# Reading an antibody interface on a PilZ domain-containing protein

An arginine, flanked in sequence by a leucine and a valine, stood on one strand of the target, a PilZ domain-containing protein. Its long, charged side chain offered an antibody Fv scope for packing, hydrogen bonds and salt bridges. All structures and binding outcomes described here were computed predictions rather than measurements.

Target sequence: MDDELRRARVPQGAQASFADVRVGVMRIGVGAGRALAQIAVRSPRGEDVLRVDLGDAIDLHGAGMLHVDDVEGEPGTSAGVVTFTFHPA

Starting Fv: VH: EVQLVQSGAEVKKPGESLKISCKGSGYSFNFYKTGWVRQMPGKGLEWMGIILAFYGLIRYSPSFQGQVTISADKSITTAYLQWSSLKASDTAMYYCARKDIRTSGSALDLWGQGTLVTVSS VL: DIVMTQTPLSSPVTLGQPASISCRSSQSVLDPFGKDQLSWLQQRPGQPPRLLIYEASNRFSGVPDRFSGSGAGTDFTLKISRVEAEDVGVYYCMQRYYRPYTFGGGTKVEIK

Backbone model:
């Protein structure tokens, strides 16, 4: 019944696929006491660039919902990672 | 006919409980957070908190943490604001408003008509 | 909490003349990606607020082009190039970069 939801840790500069949708973490920025991410969402249905915060949920062009479980980043570095959980449609 | 429709005005006494509602229609409820804003008589706007019903994710403004309960029932596309024990100082207009989760730059782009809550002895 | 200070408190304006409303935040609302998380709302008498401007300068769909937003960081301005009768109401700025989100105290625009 409840298949395992796909969880992925995606470093800045890397990408992951969820169904036919590619999600890339372009930048991670630190401000207001937290890390935020700019992500690219690409599929056959289009391309978007979004800014996401811890606890945001993103529609992946109809393939499902992508929850932002955590955003890790340090000021002044290009190192960082976003943790996602994918909920298929 | 995209709209947020709030429950009707309420006249209550101090100490009574109350739950008001905000029903979204004409849009995909799961793609929006629903927030609550208080406007005291003759005053400005105050952020109370917000819910993403799809994940059950709630965030309160610190001034309202523990003072109200925000909830939702996604099966009927409705958000709620609730008091366990009203005070006279809760007399205000209460608005709901939505925020698109798909666009990080969007703000509160649709507002309900408001629910006037009057608490007096 | 981030304090949003609006001036003036009241702006009586002759019909057809411009209005200018200022909003200052106690800290910068510029996010790490170069976007000012600042909105302008209009509340007509007896009505709920409605969105006019988001990200400091972007006009929301259906908002007349006589409304424009400008500024960055801590200082923001809403301008109405030629005030019409339907523009009477209270205007609020809102920041949504720091938590909790906070509003300015409002500026009442009225026809004199």
């Amino acid at each position: 019944m409840d298949d395992e939801l796909r969880r992925a840790r995606v470093p800045q500069g890397a990408q992951a696929s969820f169904a036919d949708v590619r999600v890339g973490v372009m930048r991670i920025g630190v401000g207001a006491g937290r890390a935020l991410a700019q992500i690219a969402v690409r599929s056959p249905r289009g391309e978007d660039v979004l800014r996401v915060d811890l606890g945001d949920a993103i529609d992946l062009h109809g393939a499902g919902m992508l929850h932002v479980d955590d955003v890790e980043g340090e000021p002044g570095t290009s190192a960082g990672v976003v943790t996602f959980t994918f909920h298929p449609a | 006919e995209v709209q947020l429709v709030q429950s009707g005005a309420e006249v209550k006494k101090p100490g009574e409980s109350l739950k008001i509602s905000c029903k979204g229609s004409g849009y995909s409820f799961n793609f929006y957070k629903t927030g609550w804003v208080r406007q005291m008589p003759g005053k400005g706007l105050e952020w109370m908190g917000i819910i993403l019903a799809f994940y059950g994710l709630i965030r309160y403004s610190p001034s309202f943490q523990g003072q109200v309960t925000i909830s939702a029932d996604k099966s009927i596309t409705t958000a709620y604001l609730q008091w366990s024990s009203l005070k006279a100082s809760d007399t205000a207009m209460y608005y709901c408003a939505r925020k698109d989760i798909r666009t990080s730059g969007s703000a509160l782009d649709l507002w309900g008509q408001g629910t006037l809550v009057t608490v007096s002895s | 909490d981030i304090v949003m200070t609006q001036t003036p408190l009241s702006s009586p304006v002759t019909l057809g003349q411009p209005a200018s409303i200022s909003c200052r935040s106690s800290q910068s609302v510029l996010d790490p990606f170069g976007k000012d998380q600042l909105s302008w709302l209009q509340q007509r008498p007896g009505q709920p607020p409605r969105l006019l401007i988001y990200e400091a300068s972007n006009r929301f769909s259906g908002v007349p082009d006589r409304f424009s937003g400008s500024g960055a960081g801590t200082d923001f301005t809403l301008k109405i190039s030629r005030v019409e009768a339907e523009d009477v109401g209270v205007y609020y700025c809102m920041q949504r970069y720091y938590r909790p989100y906070t509003f300015g105290g409002g500026t009442k625009v009225e026809i004199k």

HC and LC mark the antibody's heavy and light chains, and residues with neither label belong to the target, including that arginine, Arg51. Numbering is sequential along each chain. Each round was compared with the working design, the best variant up to that point.

## The LC CDR1 and HC CDR3 loops

In round 1, adding LC Asp31Ser and LC Lys35Arg to CDR1 was predicted to weaken binding. The pair removed a negative charge and reshaped a positive one. Neither the starting Fv nor the variant could be placed reliably on the target, so no contact explained the result.

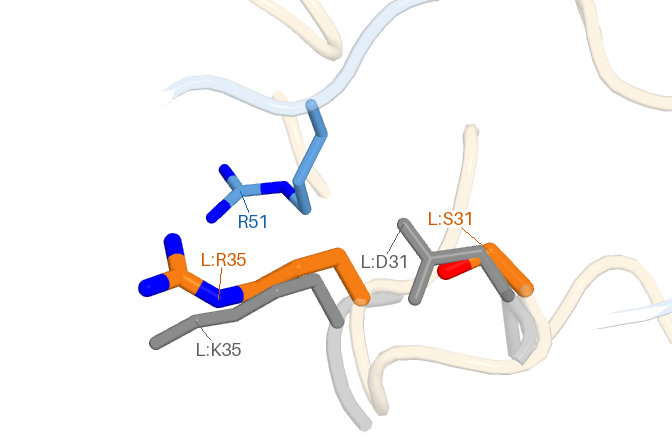
LC Asp31Ser and LC Lys35Arg are shown with target Arg51, with old side chains in gray, new ones in orange and target residues in blue. Throughout, dashed lines are the polar contacts of just the one model drawn; the text follows the consensus of the predictions, so the two can differ.

The round 2 variant, HC Thr103Ser in CDR3 with LC Pro32Val in CDR1, probably bound worse, according to the prediction. Replacing proline can loosen a loop, but the binding geometry was too uncertain to support that explanation.

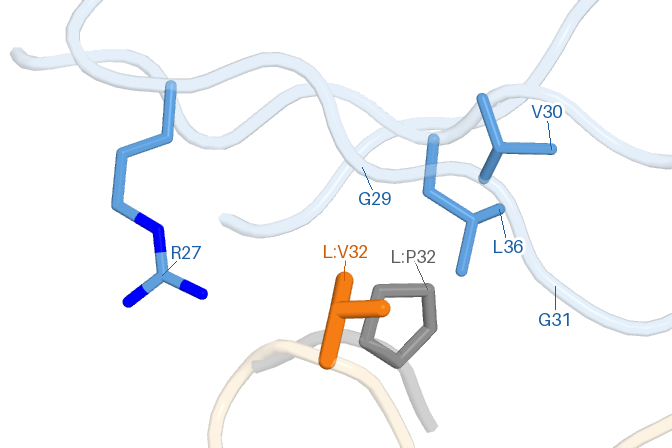
LC Pro32Val is shown with target Arg27, Gly29, Val30, Gly31 and Leu36.

When round 3 paired HC Ile101Leu in CDR3 with LC Pro32Val, the modelled complex was again weaker, and its arrangement still unclear. The valine was a common suspect, although it was never tested alone.

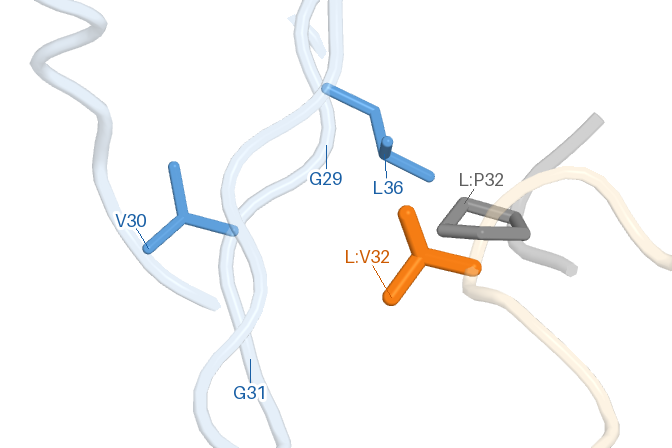
LC Pro32Val appears with target Gly29, Val30, Gly31 and Leu36.

Against LC Phe33Tyr in round 4, the working design remained the better predicted binder. This CDR1 substitution added only a hydroxyl to the ring, with no dependable structure to show why that mattered.

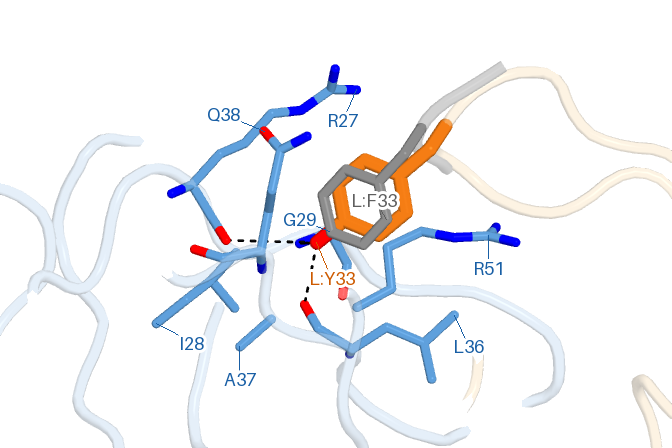
LC Phe33Tyr is shown with target residues including Arg27, Leu36, Gln38 and Arg51.

LC Phe33Asp, in round 5, was also a computed loss for binding. Contacts stayed uncertain, but both replacements were more polar than phenylalanine, suggesting a preference for a nonpolar ring.

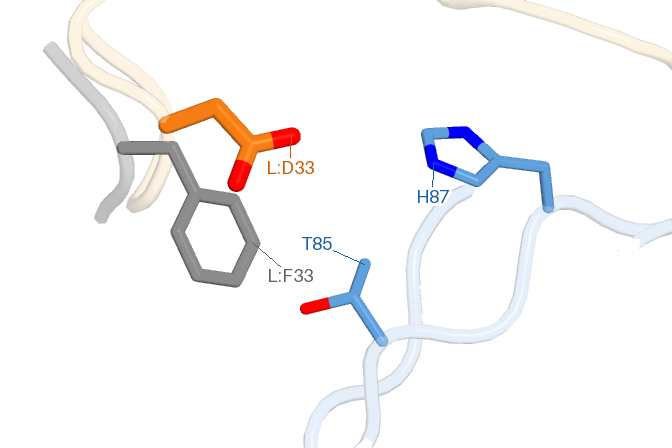
LC Phe33Asp is shown with target Thr85 and His87, with the old binder laid onto the new pose.

In round 6, adding HC Gly105Arg and LC Phe33Thr was expected to weaken binding. That fitted the same preference, though placing arginine at a flexible CDR3 glycine could also have been costly. No trustworthy pose separated the possibilities.

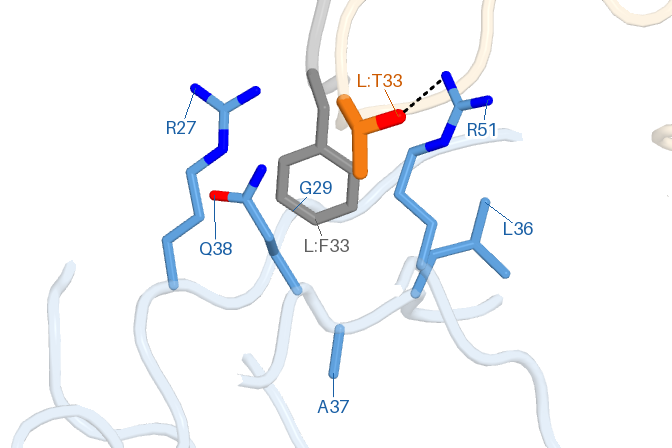
LC Phe33Thr appears with target residues including Arg27, Leu36, Gln38 and Arg51.

The round 7 variant, HC Arg102Met in CDR3 with LC Glu55Tyr in CDR2, was predicted to bind worse. Both substitutions removed a charge, but their contacts could not be established. The starting Fv remained the working design.

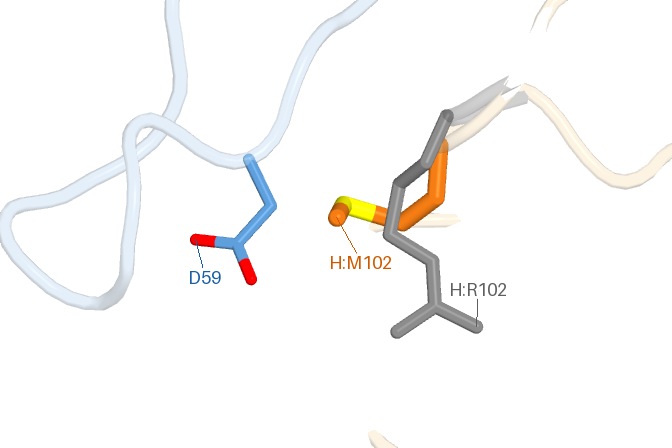
HC Arg102Met is shown with target Asp59.

## The HC CDR1 and CDR2 loops

When round 8 introduced HC Leu52Gln into CDR2, the modelled complex was tighter, and the substitution was carried forward. The Fv now had a credible placement, with the glutamine just grazing Gly55 and Ala57. A polar amide may have suited the backbone around that glycine better than leucine did, although such light contact explained little.

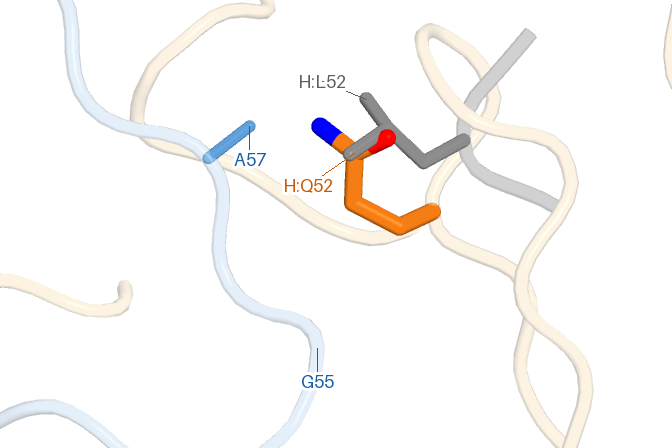
HC Leu52Gln is shown with target Gly55 and Ala57.

With HC Phe31Trp and HC Lys33Trp in CDR1, round 9 far outperformed the working design in predicted binding, and both were kept. HC Phe31 had only brushed Asp59, whereas HC Trp31 lay against Ala57, Met65, His67 and His87, a patch suited to a broad ring. HC Lys33 had formed a salt bridge with Asp56. Its replacement hydrogen-bonded to that aspartate, rested on Gly55 and hydrogen-bonded to the glycine's backbone.

Elsewhere, HC Gln52 gained hydrogen bonds to His67 and the Gly55 backbone, and HC Arg102 gained a salt bridge with Asp48, while HC Leu57 lost its packing against Gly55. The larger rings plausibly seated the heavy chain better, but neither could be credited alone.

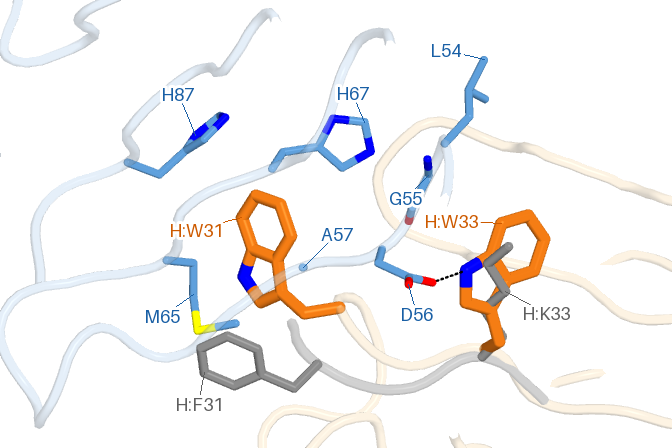
HC Phe31Trp and HC Lys33Trp are shown with target residues including Gly55, Asp56, Ala57, Met65, His67 and His87, with the old binder laid onto the new pose.

In round 10, HC Trp31Met with HC Trp33Arg was a large predicted loss, so the tryptophans stayed. The methionine leaned on Asp59 instead of covering the patch around Met65. The arginine formed a salt bridge with Asp56, but HC Lys99 lost its own bridge to that residue, and HC Gln52 lost its hydrogen bonds. New contacts from HC Phe54, HC Tyr55 and HC Thr103 evidently did not compensate. With HC Lys99 available to pair with Asp56, another positive charge there may have been worth less than aromatic packing.

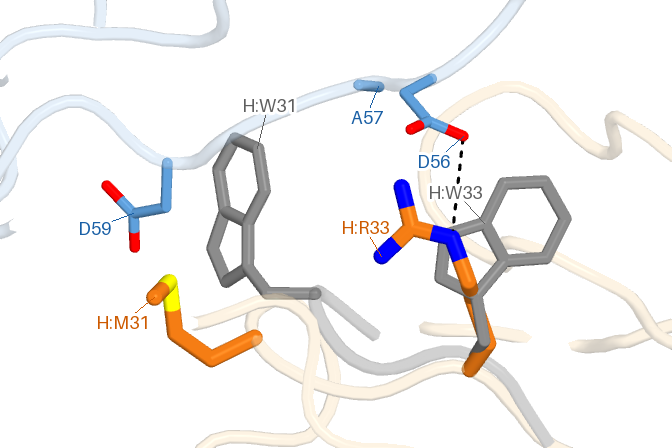
HC Trp31Met and HC Trp33Arg are shown with target Asp56, Ala57 and Asp59, with the old binder overlaid on the new pose.

## The CDR3 loops and their neighbors

In round 11, adding HC Ile101His and LC Pro32Tyr was predicted to make binding far weaker. The histidine kept isoleucine's packing against Asp56 and added both packing and a hydrogen bond at Ala57. The tyrosine touched Gly29 and Val30, where proline had touched Gly29 and hydrogen-bonded to Arg27 through its own backbone. HC Arg59 also lost a hydrogen bond to the Leu54 backbone, and HC Arg102 lost its packing against Leu50. The local additions seemed to disturb the wider fit, and neither was kept.

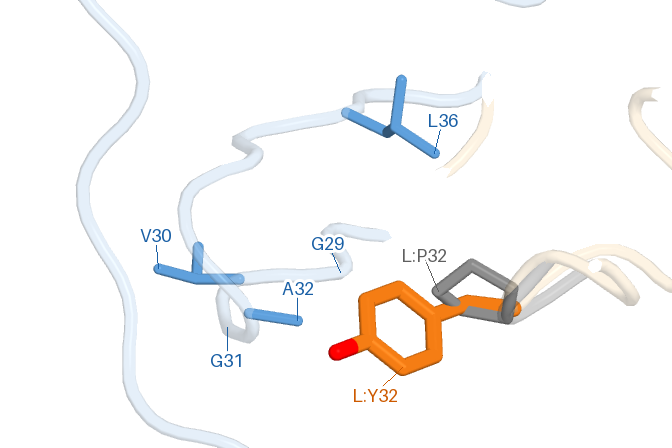
LC Pro32Tyr is shown with target Gly29, Val30, Gly31, Ala32 and Leu36.

The round 12 variant, HC Thr103Arg with LC Tyr101Ser, was computed to bind better and became the working design. Neither CDR3 position made a consistent target contact before or after. However, LC Gln37 gained a hydrogen bond to Arg51, and LC Arg96 no longer sat close to that like charge. The benefit was probably indirect, perhaps through a shift in the loops, and could not be assigned to either substitution.

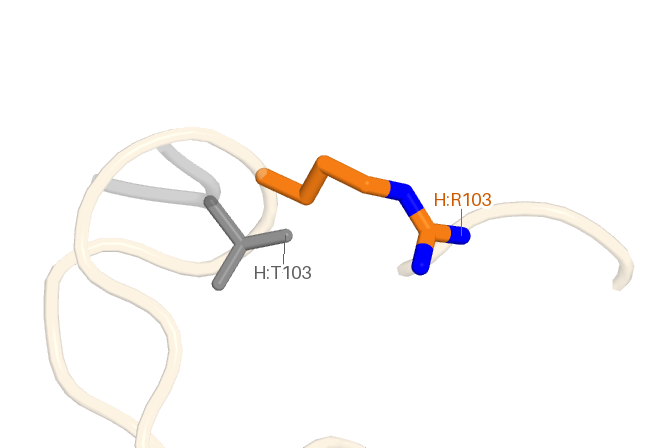
HC Thr103Arg is shown with no target residue close enough to draw.

When round 13 introduced HC Arg102Leu, the modelled complex was about as tight as before, and arginine was retained. It had formed a salt bridge with Asp48, packed against Leu50 and hydrogen-bonded to the Diaspora-free backbone of Asp59. Leucine simply rested against Asp48, while HC Ile101 took up contact with Leu50. That packing may have offset the lost polar bonds, which often contribute little when water competes for them.

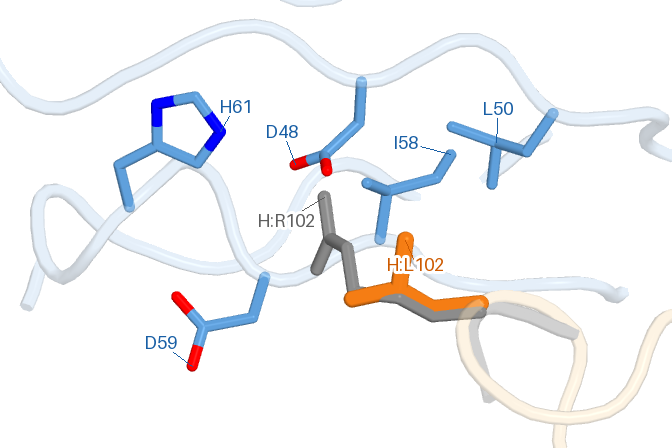
HC Arg102Leu is shown with target Asp48, Leu50, Ile58, Asp59 and His61.

With LC Tyr98Ser, round 14 roughly matched the working design in predicted binding and was not adopted. The CDR3 tyrosine had packed against Ala32, which serine scarcely reached, so this contact appeared to contribute little.

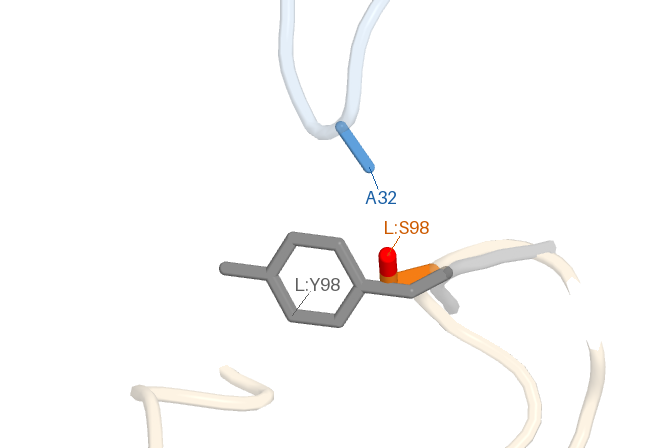
LC Tyr98Ser is shown with target Ala32.

## Around target Gly55 and Arg51

HC Leu57Pro, in round 15, was a large computed loss for binding and was dropped. The CDR2 leucine had only skimmed Gly55 and His67, and proline made no lasting contact. Yet HC Trp31 lost its packing against Ala57 and His67, and HC Trp33 lost its hydrogen bond to the Gly55 backbone, while LC Pro32 gained contact with Leu36. Proline restricts the backbone and lacks an amide hydrogen, so it may have distorted CDR2 and unseated the tryptophans.

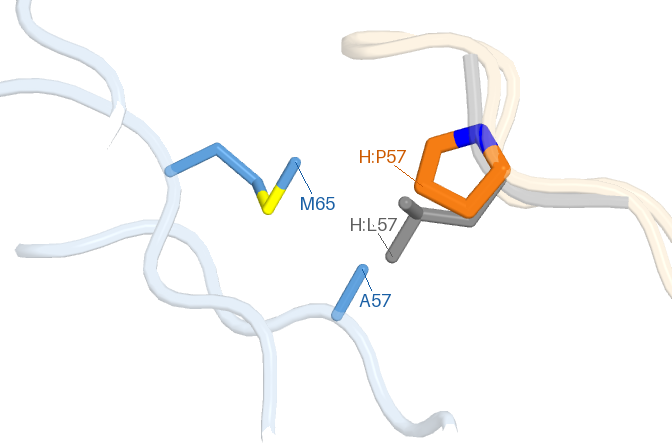
HC Leu57Pro is shown with target Ala57 and Met65, with the old binder laid onto the new pose.

In round 16, adding LC Gln37Ala to CDR1 made little difference to predicted binding, and glutamine stayed. It had packed against Arg51 and hydrogen-bonded to it, whereas alanine hardly reached it. HC Ser106 also lost its hydrogen bond to Arg51. Those bonds seemed dispensable, perhaps because LC Asp31 and LC Phe33 also engaged that arginine.

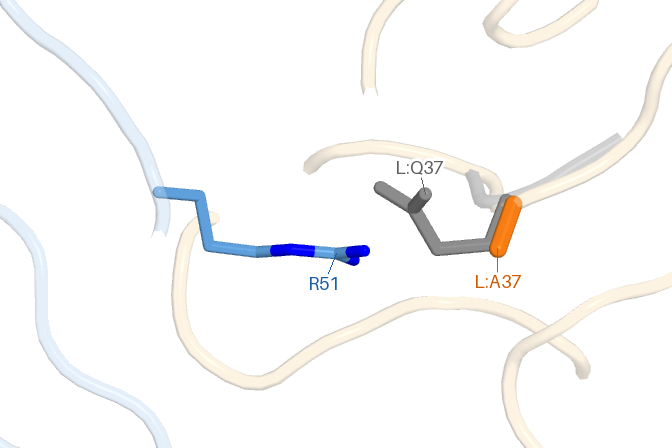
LC Gln37Ala is shown with target Arg51.

## The whole interface

The best design overall came from round 12 and was predicted to bind far better than the start, with a confidently modelled interface. It carried HC Phe31Trp, HC Lys33Trp, HC Leu52Gln, HC Thr103Arg and LC Tyr101Ser.

Final Fv: VH: EVQLVQSGAEVKKPGESLKISCKGSGYSFNWYWTGWVRQMPGKGLEWMGIIQAFYGLIRYSPSFQGQVTISADKSITTAYLQWSSLKASDTAMYYCARKDIRRSGSALDLWGQGTLVTVSS VL: DIVMTQTPLSSPVTLGQPASISCRSSQSVLDPFGKDQLSWLQQRPGQPPRLLIYEASNRFSGVPDRFSGSGAGTDFTLKISRVEAEDVGVYYCMQRYYRPSTFGGGTKVEIK

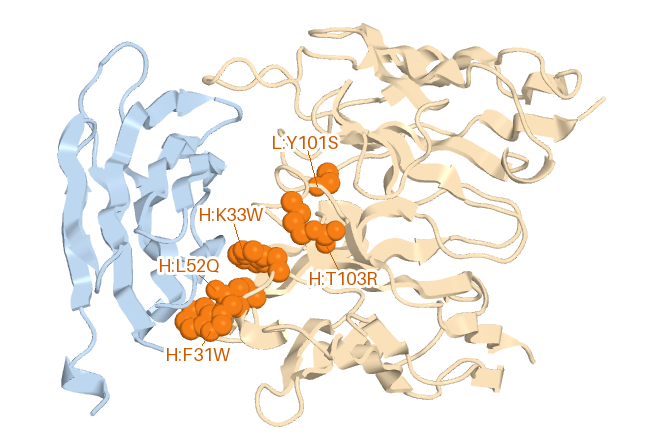
The final complex is shown with the target in pale blue, the binder in pale orange and side chains that differ from the start as orange spheres.

The predictions favored large aromatic rings supported by polar partners: HC Trp31 on the patch around Met65, HC Trp33 over Gly55, an amide at HC Gln52 for His67 and the Gly55 backbone, and a positive charge at HC Lys99 for Asp56. On the light chain, they favored a nonpolar ring at LC Phe33, which packed among Arg27, Leu36, Gln38 and Arg51. Acidic LC Asp31 paired with Arg51, and compact LC Pro32 lay against Gly29 and Val30, although neither position was varied alone.

HC Arg102, LC Tyr98 and LC Gln37 each tolerated a smaller replacement. The predictions argued against proline in place of HC Leu57, polar replacements for LC Phe33, and exchanging the tryptophan pair for flexible side chains. More tentatively, they favored keeping positive charge away from Arg51.